Q: The site on this Curvibacter response regulator mixes nonpolar helix surface with charged side chains. How can a binder cover the first without burying the second unpaired?

The target: MKQRTLLIDDEPNIISALKRVLVPVFSEQVDFYFTSDLAVALTWIREIEFDVVVSDYLMPDMSGLEFIQVARTLQPEVVAMMLSASTEFEVMRTAVNELNVFKYLSKPWIAEELCRDLSAALEKSANERYQRELASIGLMQFRPTSAKPQS

The starting minibinder: GFALVPDELLSPEQRARRRAYDALLRAFIKLHKHLREKGAPKEEIQGAFDAIAGWSAIVDSFDTPEEILALAERARELAKQ

Here is the predicted structure of the unmutated complex.
């Protein structure tokens, strides 16, 4: 079953460059959703379950950190990554400790590193989903098969 | 509905709701940006952000697209102040 990844960046040239790097590498594993529109991204998160979200940091209507906060309100289990210019890194470090962003990606990126980091995020998402499924089965195993609700 | 479903495959009612949802979300985003840019009190800026974060639950609480659009219009009026 294909995983789903959302990528948001307000610059169309960045979106095009991400497509050129990521789609050929991951097309068998991932359904990609690219947008430069914040409202489109949030609407997708409301209606489609995502494994990974990659957000630019500086966007005109809302910061990437604020976007990730909203995204996690809608999908608490989503794995988040940031894509940012190097000069923004120090400001973002303090905020990231509060939001538990899995990876930072610098702009401009090295294609091999971008692909490696996305693979790690996808693996983290799959592993966490597997662990939640195991926990669900274990919880059901403690439920007596003949038990009735008591009032 | 999925976000990927084209408008032409939705019923008229579904299209109206999709448009109302979009209008509300964009109005909340504009309000938050407006308050931040004018240096409004932190509580007001946080309230607008909370509206964005809770927007999905807010739209689900209304029965009709017209109610959602009315809220969107109120948010747009606040963004003029």
């Amino acid at each position: 079953m294909k995983q789903r990844t959302l990528l948001i960046d307000d610059e169309p040239n960045i979106i095009s460059a991400l497509k050129r790097v990521l789609v050929p590498v991951f097309s068998e594993q991932v359904d990609f959703y690219f947008t430069s529109d914040l409202a489109v991204a949030l609407t997708w998160i409301r209606e489609i379950e995502f494994d990974v979200v990659v957000s630019d940091y500086l966007m005109p209507d809302m910061s990437g950190l604020e976007f990730i906060q909203v995204a996690r309100t809608l999908q608490p289990e989503v794995v988040a990554m940031m894509l940012s210019a190097s000069t923004e890194f120090e400001v973002m470090r303090t905020a990231v400790n509060e939001l538990n962003v899995f990876k930072y990606l610098s702009k401009p990126w090295i294609a091999e590193e971008l692909c490696r980091d996305l693979s790690a995020a996808l693996e983290k998402s799959a592993n966490e989903r597997y662990q939640r499924e195991l926990a669900s089965i274990g919880l059901m195993q403690f439920r007596p098969t003949s038990a009735k609700p008591q009032s | 509905g999925f976000a990927l479903v084209p408008d032409e495959l939705l019923s008229p009612e579904q299209r109206a709701r999709r448009r109302a949802y979009d209008a509300l979300l964009r109005a909340f985003i504009k309000l938050h940006k407006h308050l931040r840019e004018k240096g409004a009190p932190k509580e007001e800026i946080q309230g607008a952000f909370d509206a964005i974060a809770g927007w999905s639950a807010i739209v689900d609480s209304f029965d009709t697209p017209e109610e959602i659009l009315a809220l969107a219009e109120r948010a747009r009026e606040l963004a003029k102040q």

A: The binder lays two helices across it. Its L25, I29, F49, I52 and W55 cover a patch that includes target L38, A39, L42, M62 and V70, while its R26, K33 and D60 pair with target D37, D61 and R46. All structures and effects on binding here are computed, not measured.

Q: With that design as the template, what about binder changes R26K and A53I?

A: The calculation strongly disfavors them. In helix 1, lysine loses the salt bridge R26 makes with target D37. In helix 2, isoleucine presses on target V70 and T73, which alanine only grazes, but binder I52 loses V70. Either change could be responsible.

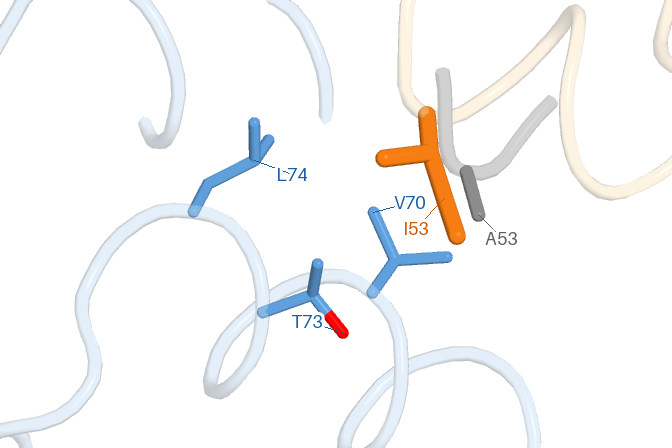
A53I beside target V70, T73 and L74, with the old side chain gray, the new one orange and target residues blue. Dashes in these pictures mark polar contacts in a single prediction; only those that persist from model to model count as bonds in the text.

Q: And Y21Q, in helix 1?

A: This is favored and becomes the template. Tyrosine rests against target R46, whereas glutamine only brushes R46 and E47. A smaller polar side chain may suit this charged edge, though the contacts show no obvious gain.

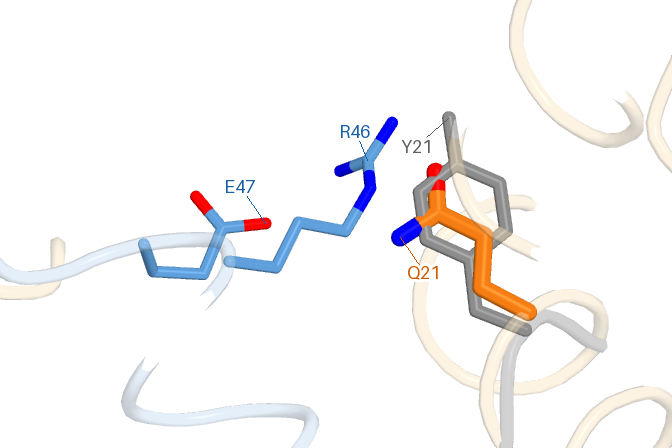
Y21Q with target R46 and E47.

Q: What of F2Y, R36A, F49S and A53G together?

A: They are heavily disfavored, and no reliable bound arrangement emerges. In the template, F49 in helix 2 covers target M62, E66, Q69 and V70, while the other three hardly reach the target. Losing that ring is a plausible cause, but it is not tested alone.

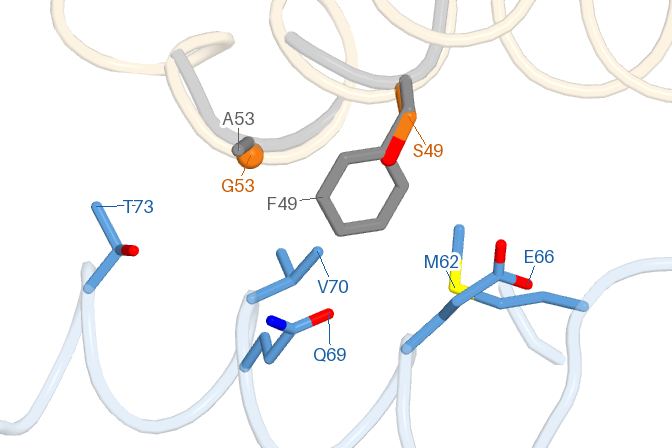
F49S and A53G, laid onto the template's pose, near target M62, E66, Q69, V70 and T73.

Q: Suppose the changes are F2E, F28Y, H32Y and K33R?

A: The calculation favors the set, and all four enter the template. In helix 1, tyrosine lies against target E66 and hydrogen bonds to it, where histidine scarcely reaches. R33 keeps the salt bridge to target D61 and adds contact with P60. Binder positions 2 and 28 touch little or nothing, so the gain probably lies with 32 and 33.

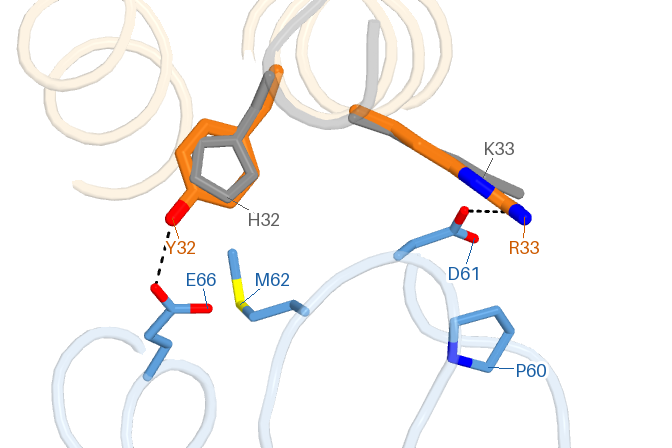
K33R and H32Y with target P60, D61, M62 and E66.

Q: How do E2S, A3V, L25V and I29V fare?

A: They are strongly disfavored. The first two, in the N-terminal loop, are peripheral. In helix 1, V25 still meets target A39 and L42, but V29 loses A39. Valine is shorter and less suited to helices, which may loosen the fit.

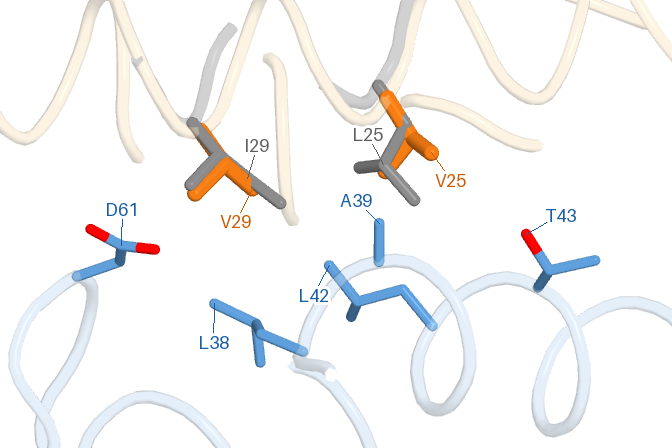
I29V and L25V with target L38, A39, L42, T43 and D61.

Q: And L4G with S56T?

A: The pair is disfavored by a wide margin. Glycine gives up the loop leucine's packing on target W44, E47 and I48. In helix 2, threonine still touches target R46 but lacks serine's hydrogen bond to it. Both losses could matter.

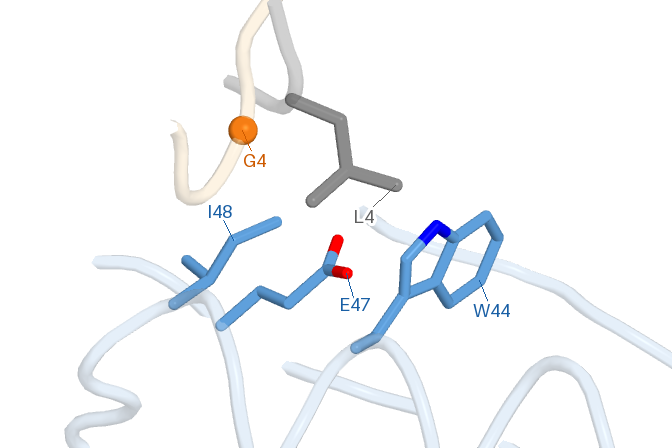
L4G with target W44, E47 and I48.

Q: What does I29M do alone?

A: The calculation sharply disfavors it. Methionine meets the same target residues, L38, A39 and D61, although binder F49 loses target M62. Isoleucine's stiffer, branched shape may fit better, but the contacts explain little of so large an effect.

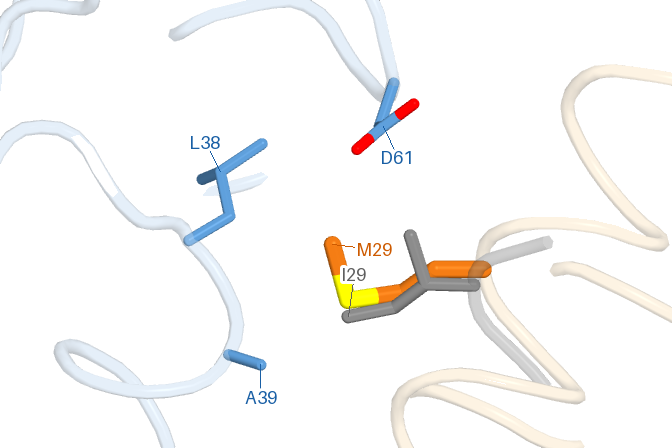
I29M with target L38, A39 and D61.

Q: What about S11T, in a loop, and L71E, in helix 3?

A: These are favored, and both join the template. Neither position holds a lasting contact with the target, before or after, so the interface offers no explanation.

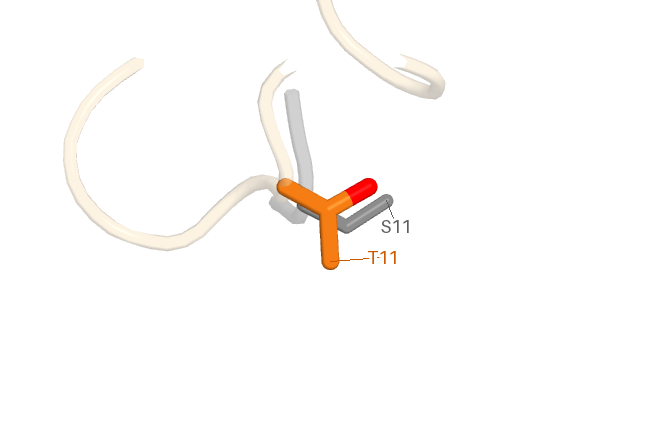
S11T, with no target residue near enough to draw.

Q: And R36K with F62M?

A: The calculation is indifferent, so the template stays. From helix 1, R36 hydrogen bonds to the backbone of target P60 and D61, while lysine keeps only the D61 bond. Binder loop position 62 stays clear of the target.

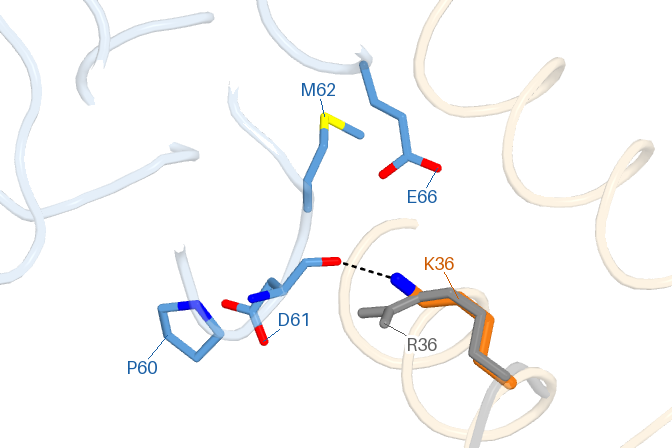
R36K with target P60, D61, M62 and E66.

Q: How about G1M, L4S, Q21E and I52L?

A: They are neither favored nor disfavored, and none is kept. E21 gains a salt bridge to target R46. Meanwhile, M1 loses glycine's backbone hydrogen bond to target F32, S4 gives up most of the loop's packing, and L52 in helix 2 keeps target M62 but loses V70. Gains and losses may cancel. Since L4 is replaceable here, suspicion in the earlier pair shifts toward S56T.

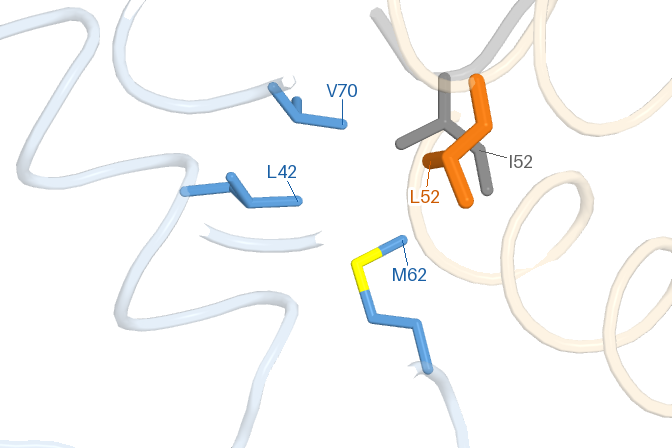
I52L with target L42, M62 and V70.

Q: What happens with Y32N and A53G?

A: This step is strongly disfavored. Asparagine loses tyrosine's hydrogen bond and packing with target E66, and merely skims D61. Glycine grazes target V70 and T73 much as alanine does, but could weaken helix 2, so the blame remains open.

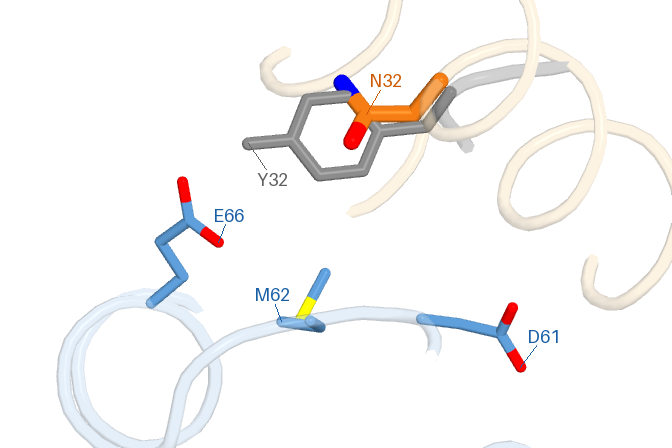
Y32N with target D61, M62 and E66.

Q: And V59W, in helix 2?

A: It is disfavored. Tryptophan leans on target R46, which valine hardly touches, but the hydrogen bond from binder S56 to R46 disappears, as do those from binder G1 and R36 to the backbone of target F32 and P60. The bulk seems to displace useful polar contacts.

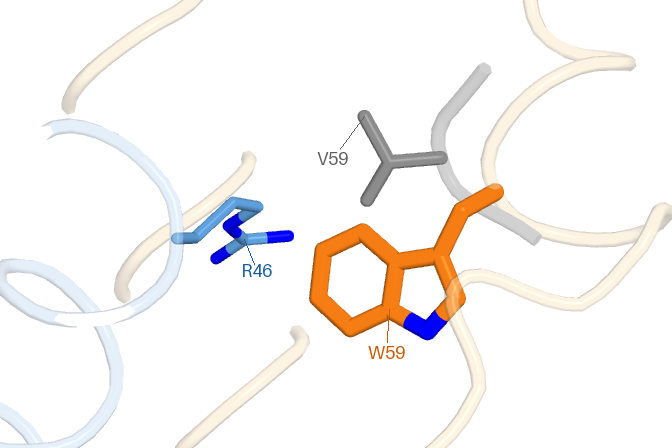
V59W with target R46.

Q: What of E2D, Q21R, Y32F and F62M?

A: The calculation disfavors this combination. R21 pairs with target E47 but brings positive charge close to R46. The binder's new phenylalanine at 32 settles on target M62 and, lacking a hydroxyl, loses the bond to E66. Either could hurt, while binder positions 2 and 62 make almost no contact.

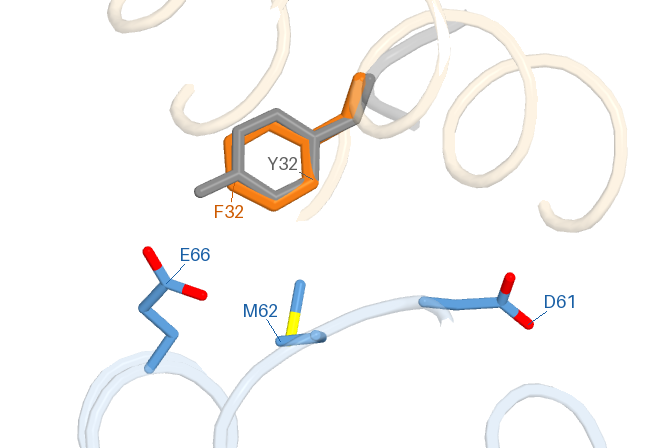
Y32F with target D61, M62 and E66.

Q: And R26P?

A: That change is heavily disfavored. The salt bridge to target D37 goes, along with most contact with A39, and proline probably distorts helix 1 too. Lysine also loses this bridge, which suggests that arginine's reach matters.

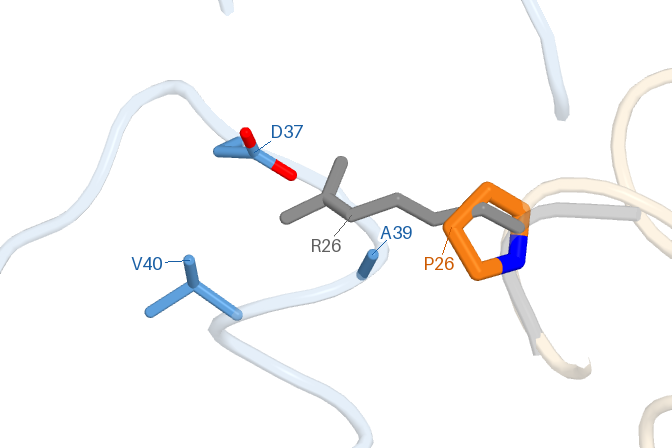
R26P with target D37, A39 and V40.

Q: What about E2S with Q21E?

A: The result is essentially unchanged, as is the template. Binder position 2 only brushes target Y33 in either form. E21 forms a salt bridge with target R46 but sits near the like charge of E47, so attraction and repulsion may offset each other.

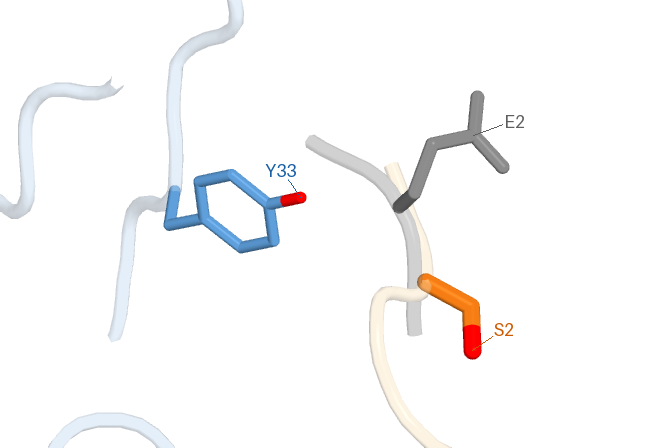
E2S with target Y33.

Q: And A53W?

A: The calculation strongly disfavors it. Tryptophan spreads over target V70, T73 and L74 and gains a backbone hydrogen bond with R46. Yet binder I52 loses V70 and binder S56 stops packing on R46, so the ring appears to push its neighbors out of place.

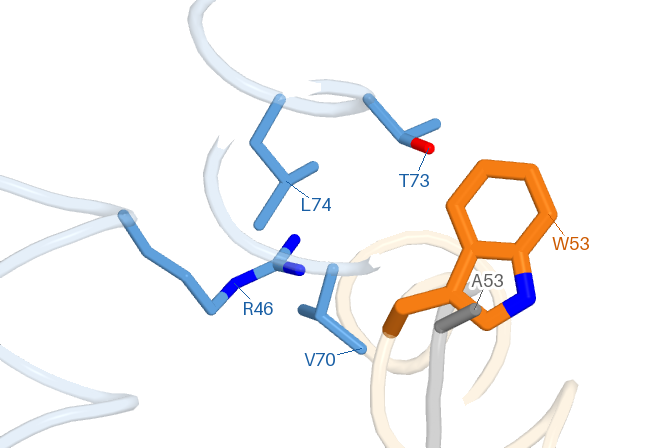
A53W with target R46, V70, T73 and L74.

Q: Which design comes out best overall?

A: The template carrying F2E, S11T, Y21Q, F28Y, H32Y, K33R and L71E. The calculation strongly favors it over the start and predicts its interface with confidence.

Its sequence: GEALVPDELLTPEQRARRRAQDALLRAYIKLYRHLREKGAPKEEIQGAFDAIAGWSAIVDSFDTPEEILAEAERARELAKQ

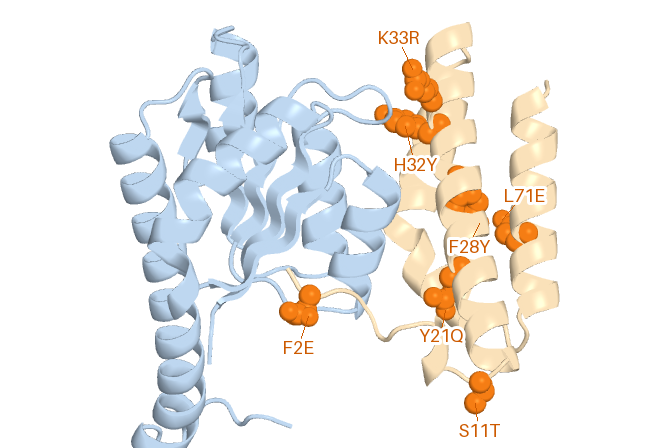
The final complex, with the target pale blue, the binder pale orange and side chains that differ from the start as orange spheres.

Q: So what does this target want from a binder?

A: The predictions favor a snug nonpolar center: binder L25 and I29 over target L38, A39 and L42, F49 and I52 over M62 and V70, and W55 across L42, T43 and R46. Around it they favor well-placed polar partners: binder R26 for target D37, R33 for D61, Y32 for E66, and S56 and D60 for R46. Binder position 21 suits glutamine or glutamate, and 53 appears to suit alanine, since every variant replacing it fares much worse, though only tryptophan is tested alone. The things to avoid are proline at 26, methionine at 29 and tryptophan at 53 or 59, and probably also shrinking F49 or removing the hydroxyl of Y32. Extra contact is not favored here when it comes with the loss of existing partnerships.